Q: How does the starting antibody Fv sit on its target, an HTH arsR-type domain-containing protein?

Target: MKTNELQMKIDLSKVDLVTDCLKVLSNPDRLKILCVLVEDELNVQQIEIRTNVSQPTLSQQLTVLRKNKLVSTRREGKQIFYELRDIRVLKIMQTLYDLYCRS

Starting design: VH: QVQLRESGPGLVKPSQTLSLTCTVSGDSVNADFVEWNWIRQRPGRGLEWIGYISWNGIIEYNPSLRSRIAISLETAKNQLSLRLSSVSAADTAIYYCARMPAPLFPKLSKYLGHFWGQGTLVTVSS VL: DIQMTQSPSSLSASVGDRVTITCRASHNIDKYLNWYQQKPGKAPKLLIYAASKLQSGVPSRFSGSGSRTDFTLTISSLQPEDFAAYYCQQIGSKVITFGQGTRLEIK

Modelled complex:
């Protein structure tokens, strides 16, 4: 069919963007942090409890996530709350769960 | 409000193929983070899961029925479909379609909701 | 496949009673368990999701507890409209399974 000749074209200018996202997701501690933030906006202590990722590693990984714009922050008094906002990351995580974690 | 409605023949002869459609209104069949399920209930029996097709195209079938099932989405008509081949009297049941949130994000149940059709009785008889 | 074993299969109770229905999974399903109510001629209605979270619009007399393999649905004070069939559903496996059901009848 001639319409199949107009097959999907990969926008190669986006490769670095995709690669940067995949590098962020390829770390176990960062993936655990993202999993708990899917459900709730959490402060650092709540993230530590739910992920069992200890300091100083937790703070280092949260910095990586924030610098790569996968999470956003909101200050409330002395506490900083983290929230996952990237729908693309949510779709990737759900797909990975369906493929690897559901037996 | 999201609504699901099953339709199809009420009577099917043994060895034929049962074909059902589920018409979805109030949202797209392409909605993110949902699974589109078929579930049946034989007379006097409990609920039996048939299979699903997910928002990201993953298909899973009940192993006991797998060789006879085909589930698909028809985006243009906003419909979910079920085909069950080689039916027998054991396939007489009320058939439901249902939209359910994907399980990784359980709080999504609150926001995405669970939606069931009213069910349609299919009788397999000569 | 993950088998879901519900007990009891039937139960007689009076209005005002506290009712407990249990569901046991053959494998760890974490918190990925739903509870449904079904009245004759009607589609199932979700009561509890994620083992313990109350669905919007469901009366607070319904509660769920448990994790991993052992789960409980509790009705704290039975009302006339609560006489129905109840089902658990696991969604932790890609092969979805329901418990065989519990019929709750008026004594």

A: H: and L: mark the heavy and light chains, each numbered sequentially; target residues have no prefix. CDR-H3 lies across V38, E39 and the helix carrying L90, Q94 and Y97. CDR-H1 and CDR-H2 also meet that helix, and both chains reach R102 in the tail. The structures and binding effects here are all computed predictions, not measurements.

Q: H:W55 rests against K91 and Q94, H:A102 against Q94, and H:F105 against V38, L90 and Q94, while L:I96 grazes R102. Is the H:W55R/H:A102L/H:F105V/L:I96W variant a stronger binder?

A: No, it is predicted to be far weaker, with no reliable placement on the target. Losing two aromatic rings could contribute, as could crowding, but the four effects cannot be separated.

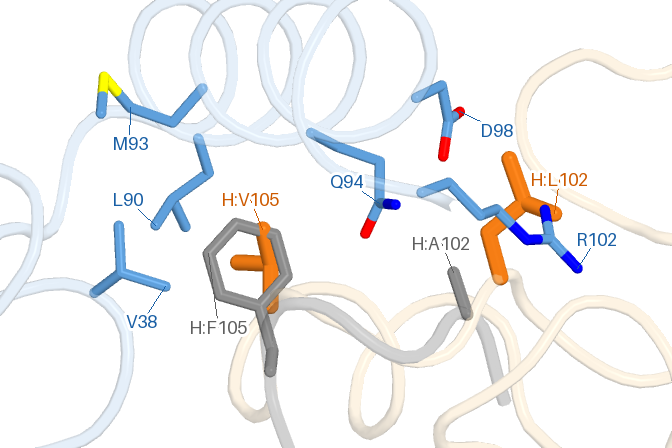
H:F105V and H:A102L near V38, L90 and Q94, with old side chains gray, new ones orange and target residues blue. Only one of the repeated predictions is pictured each time, with dashes for its possible hydrogen bonds; the text follows the consensus of the predictions, so the two can differ.

Q: H:F33 in CDR-H1 lies against I87, L90 and K91. Would H:F33L be a step backward?

A: No, a large predicted step forward, and this becomes the parent. Leucine keeps L90 and K91 and trades I87 for Q94, though H:Y52 stops packing against R102. A smaller, branched hydrophobe probably fits this helix face better than a flat ring.

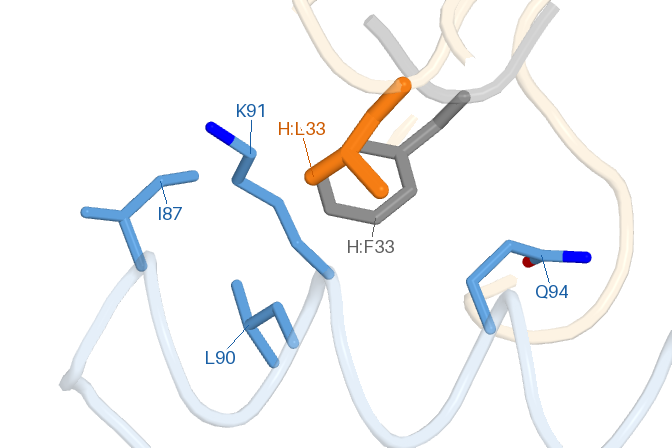
H:F33L beside I87, L90, K91 and Q94.

Q: H:D32 forms a salt bridge with K91, H:P103 leans on R102, and L:Y32 brushes Y97. Does H:D32W/H:P103Q/L:Y32R reduce the binder's hold?

A: Yes, the modelled hold is greatly reduced, and no convincing pose emerges. Removing a charge pair and a loop-stiffening proline may both cost something, though neither is tested alone.

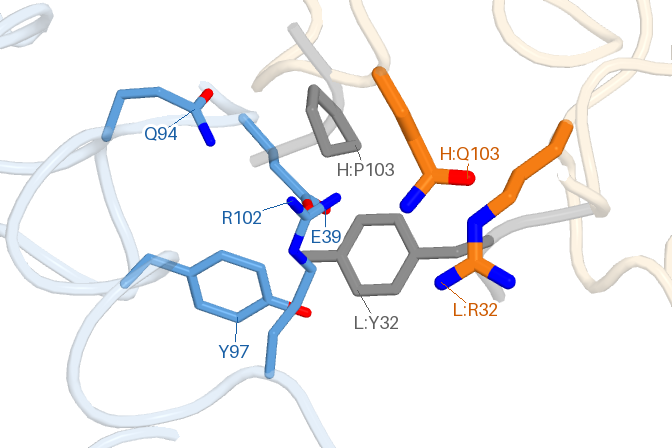
H:P103Q and L:Y32R near E39, Q94, Y97 and R102.

Q: In the parent, H:F105 sits on V38, L90 and M93. Does H:F105W give the target a stronger partner?

A: No, a weaker one is predicted. Tryptophan keeps V38 and L90 but exchanges M93 for Q94, and H:I58 leaves D98. The double ring may be too bulky for this hydrophobic patch.

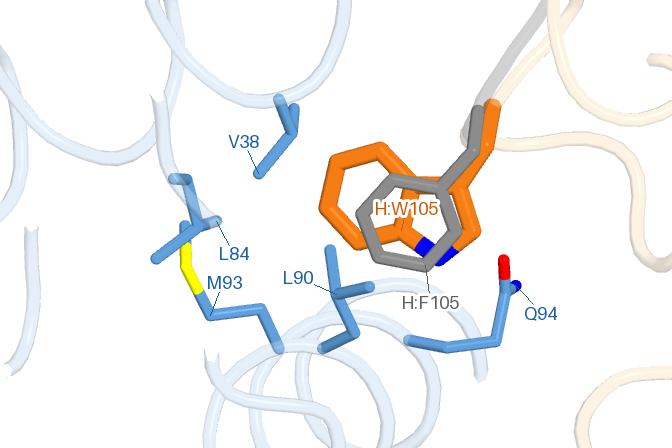
H:F105W among V38, L90, M93 and Q94.

Q: H:Y52 and the backbone of L:S93 hydrogen-bond to R102, and L:K94 lies along R102 and S103. Is H:Y52E/L:S93T/L:K94E a stronger binder?

A: No, it is expected to be much weaker, and its position is uncertain. Glutamates might seem suited to arginine, but H:E35 already pairs with R102, and acidic D98 nearby may repel them.

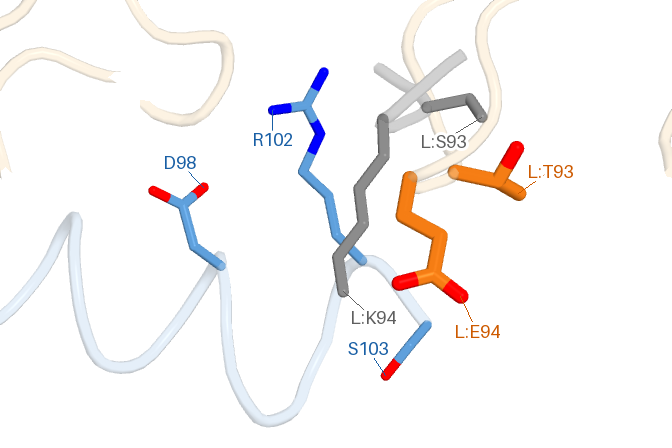
L:K94E and L:S93T near D98, R102 and S103.

Q: Would H:F105N, replacing the ring that covers V38, L90 and M93, be a step backward?

A: Yes, predicted binding worsens. Asparagine retains only V38, and new contacts from H:L104 to V38 and L:Y32 to Y97 do not compensate. A small polar side chain probably leaves the patch poorly covered.

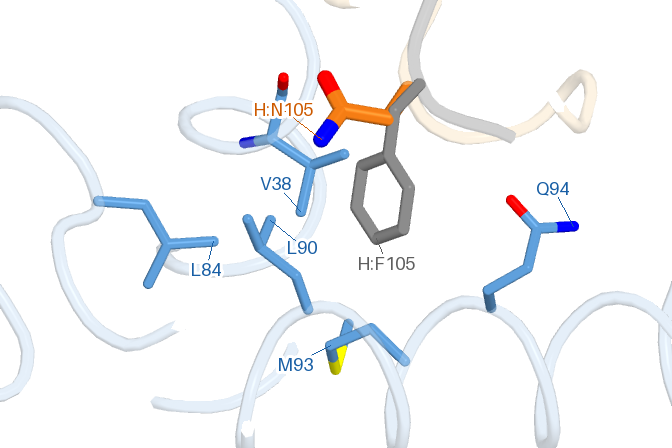
H:F105N among V38, L90, M93 and Q94.

Q: L:I91 in CDR-L3 hydrogen-bonds to R102 through its backbone. Does L:I91L loosen the hold?

A: No, the computed hold is about the same, so the parent stays. Leucine loses that bond and only skims Y97 and R102, suggesting the bond contributes little.

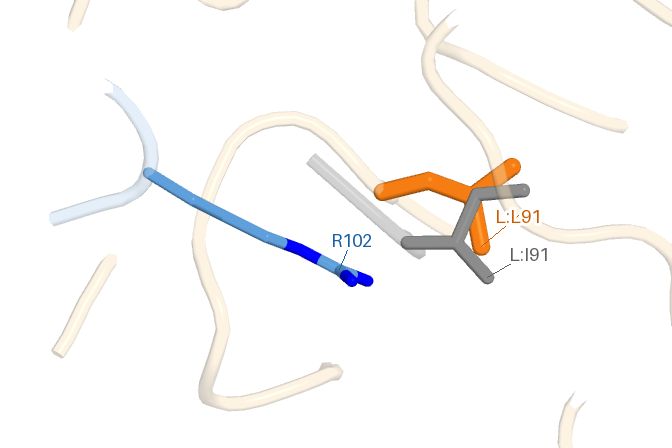
L:I91L beside R102.

Q: H:D32 pairs with K91, H:E35 pairs with R102 while lying near D98, and H:P103 and L:S93 also touch R102. Does H:D32S/H:E35K/H:P103R/L:S93E make a stronger partner than the parent?

A: No, a far weaker one in the prediction. The pose shifts, both salt bridges vanish, and H:L33, H:Y52, H:W55 and L:E93 lose contacts. H:R103 makes a backbone hydrogen bond to R102 but brings two positive charges together. Mismatched charge is a plausible cause.

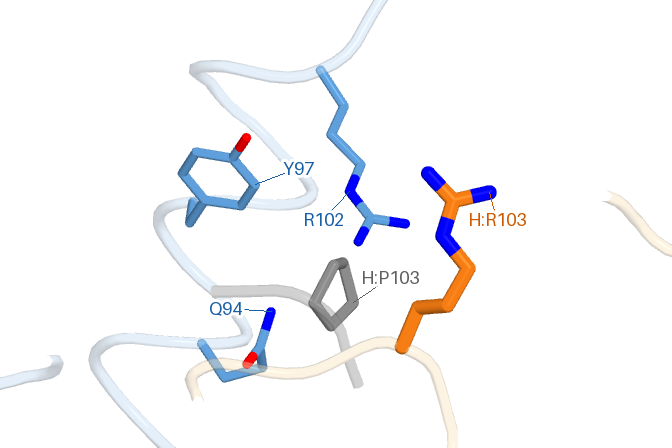
H:P103R near Q94, Y97 and R102.

Q: H:W55 in CDR-H2 covers K91 and Q94. Is the H:W55Y variant a stronger binder?

A: No, it is predicted to be far weaker. Tyrosine touches the same residues, and L:Y32 gains packing on Y97, so the contacts do not explain the drop. Tryptophan's broader surface may matter.

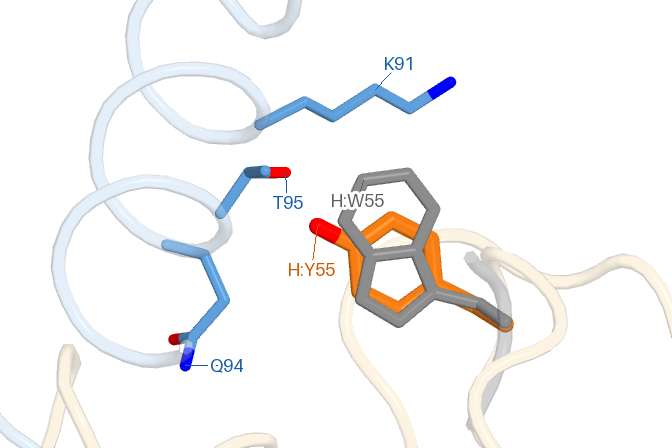
H:W55Y beside K91, Q94 and T95.

Q: H:D32 pairs with K91, and L:Y32 grazes Y97. H:L104 touches M93, Q94 and Y97, with a backbone hydrogen bond to Q94. Would H:D32F/H:L104V/L:Y32Q be a step backward?

A: Yes, modelled binding worsens. In a different pose, H:F32 touches K91 without a salt bridge, H:V104 keeps only packing against Q94, and L:Q32 has no lasting contact. The lost polar bonds may account for it.

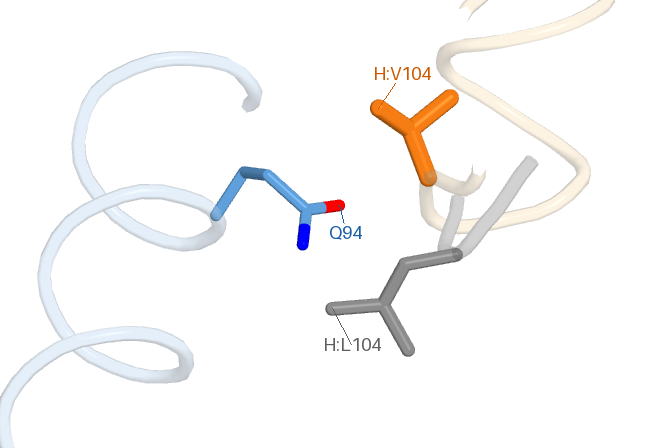
H:L104V near Q94, with the old binder laid onto the new pose.

Q: H:L104 meets M93, Q94 and Y97, H:P106 brushes E39, H:K110 makes no stable contact, and L:Y32 skims Y97. Does H:L104A/H:P106F/H:K110E/L:Y32R reduce the hold?

A: No, the predicted hold becomes firmer, making this the parent. H:A104 gives up M93 but keeps Y97 and the bond to Q94. H:F106 hydrogen-bonds to E39 through its backbone, while H:E110 stays off the target. L:R32 packs against Y97 and hydrogen-bonds to it. H:P103 gains Y97 and H:Y52 regains packing on R102, though L:I91 loses its bond.

Alanine may let the loop settle closer, and replacing proline frees a backbone NH, but the credit belongs to the group. L:Y32R also appears in an earlier, much weaker variant, so it guarantees nothing.

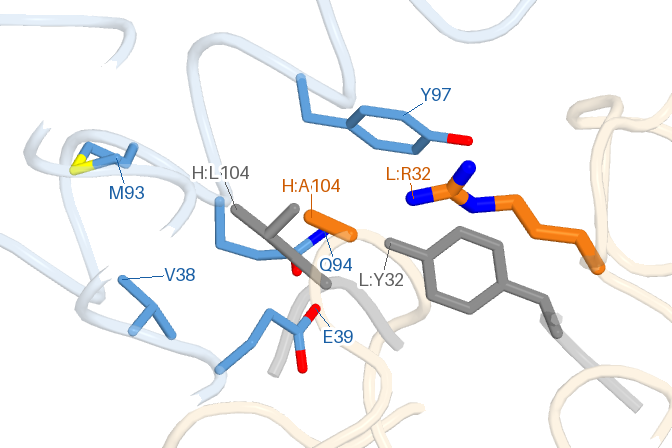
H:L104A and L:Y32R near E39, M93, Q94 and Y97.

Q: H:Y52 now engages R102, H:F105 spans C35, V38, E39, L90 and M93, H:F106 bonds to E39, and L:R32 to Y97. Does H:Y52L/H:F105V/H:F106A/L:R32Y give the target a stronger partner?

A: No, a much weaker one is expected. H:L52 loses R102, H:A106 hardly reaches E39, and H:V105 packs against only V38 and L90. H:N56 and H:I58 lose T95 and D98. New hydrogen bonds, including H:V105's backbone to Q94 and L:Y32 to E39, apparently cannot offset the lost contacts.

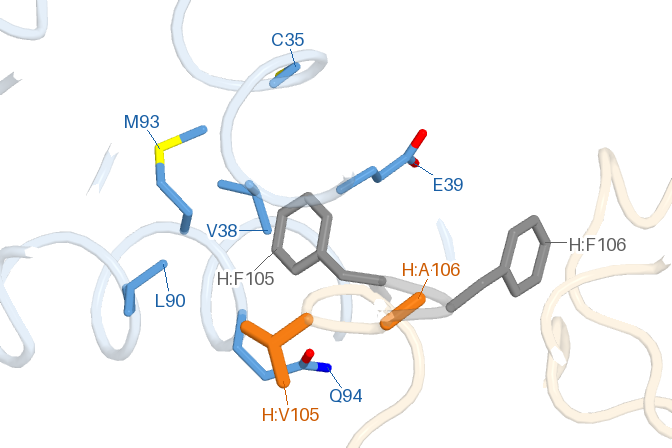
H:F105V and H:F106A near C35, V38, E39, L90 and M93.

Q: The backbones of H:F106 and H:K107 bond to E39, and that of L:S93 to R102. Is H:F106Y/H:K107R/L:S93T a stronger binder?

A: No, it is predicted to bind about as well, and the parent stands. All three bonds survive, as backbone bonds often do with similar side chains. H:Y106 adds packing on E39 and L:T93 on S103, while H:P103 loses Y97.

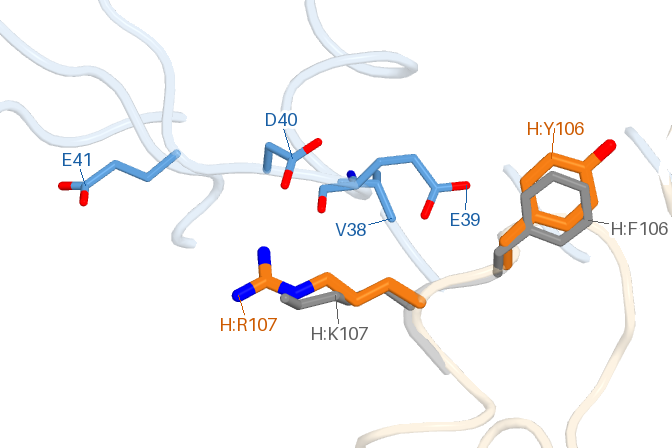
H:K107R and H:F106Y near V38, E39, D40 and E41.

Q: L:I29 in CDR-L1 makes no regular target contact. Would L:I29V be a step backward?

A: No, the prediction is more like standing still, and it is not kept. Valine also stays off the target. L:I91 recovers its bond to R102, again with little apparent effect.

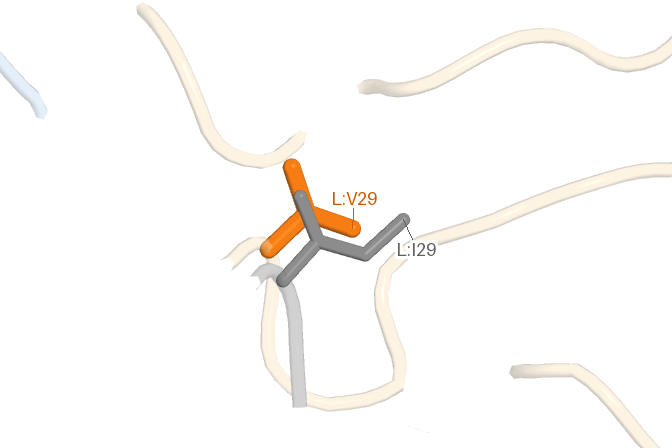
L:I29V, with no target residue close enough to draw.

Q: H:S109, H:Y111 and H:H114 in CDR-H3 have no sustained target contact. Does H:S109Q/H:Y111L/H:H114T reduce the hold?

A: No, the computed hold becomes firmer, and this is the new parent. The replacements also stay off the target, so contacts offer no explanation. Together they might support the loop's bound shape.

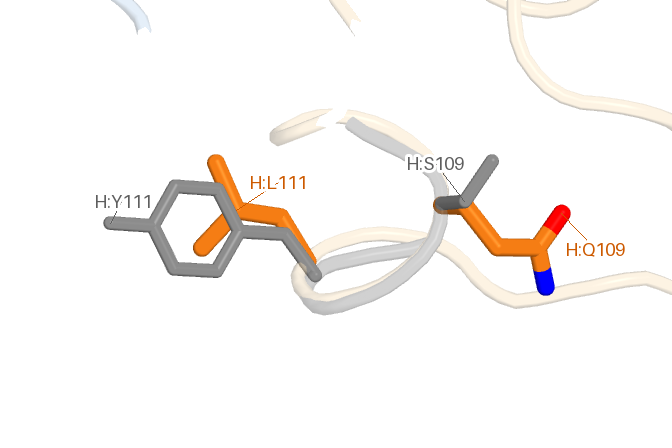
H:S109Q and H:Y111L, with no target residue close enough to draw.

Q: H:A102 touches Q94, H:A104 bonds to Q94 and touches Y97, and L:G92 grazes Y97 and R102. Does H:A102L/H:A104L/L:G92M make a stronger partner than the parent?

A: No, a far weaker one is predicted, with no dependable pose. Three larger side chains may crowd the helix. Earlier parents accommodate H:L104, whereas both variants with H:A102L lack a reliable pose, making it a suspect, though it is never tested alone.

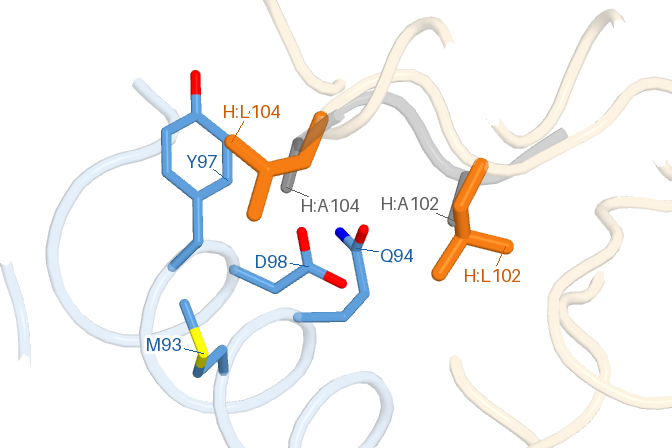
H:A104L and H:A102L near M93, Q94, Y97 and D98.

Q: Which design comes out best overall?

A: The one carrying H:F33L/H:L104A/H:P106F/H:S109Q/H:K110E/H:Y111L/H:H114T/L:Y32R. It is predicted to bind far better than the start, with a confidently modelled interface.

Final design: VH: QVQLRESGPGLVKPSQTLSLTCTVSGDSVNADLVEWNWIRQRPGRGLEWIGYISWNGIIEYNPSLRSRIAISLETAKNQLSLRLSSVSAADTAIYYCARMPAPAFFKLQELLGTFWGQGTLVTVSS VL: DIQMTQSPSSLSASVGDRVTITCRASHNIDKRLNWYQQKPGKAPKLLIYAASKLQSGVPSRFSGSGSRTDFTLTISSLQPEDFAAYYCQQIGSKVITFGQGTRLEIK

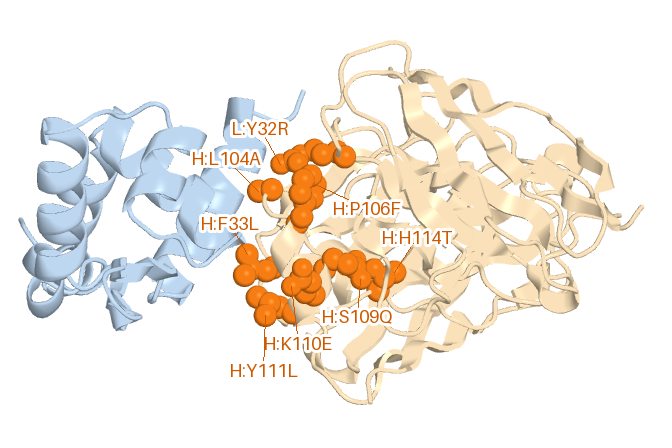
The whole final complex, target pale blue and binder pale orange, with side chains that differ from the start as orange spheres.

Q: What does this target want from a binder?

A: The predictions favor well-fitted hydrophobic side chains along the helix from L90 to Y97. Single substitutions give the clearest evidence: leucine over phenylalanine at H:33, tryptophan over tyrosine at H:55, and phenylalanine over tryptophan or asparagine at H:105, facing V38, L90 and M93.

Grouped substitutions more tentatively favor acids at H:32 and H:35 opposite K91 and R102, H:Y52 and H:P103 against R102, alanines at H:102 and H:104 beside Q94, and L:R32 on Y97. Backbone bonds from H:106 and H:107 to E39 tolerate similar side chains, and the off-target part of CDR-H3 also seems to matter.

The predictions argue against breaking the salt bridges, adding positive charge beside R102, crowding Q94 and Y97, or giving up the ring at H:105.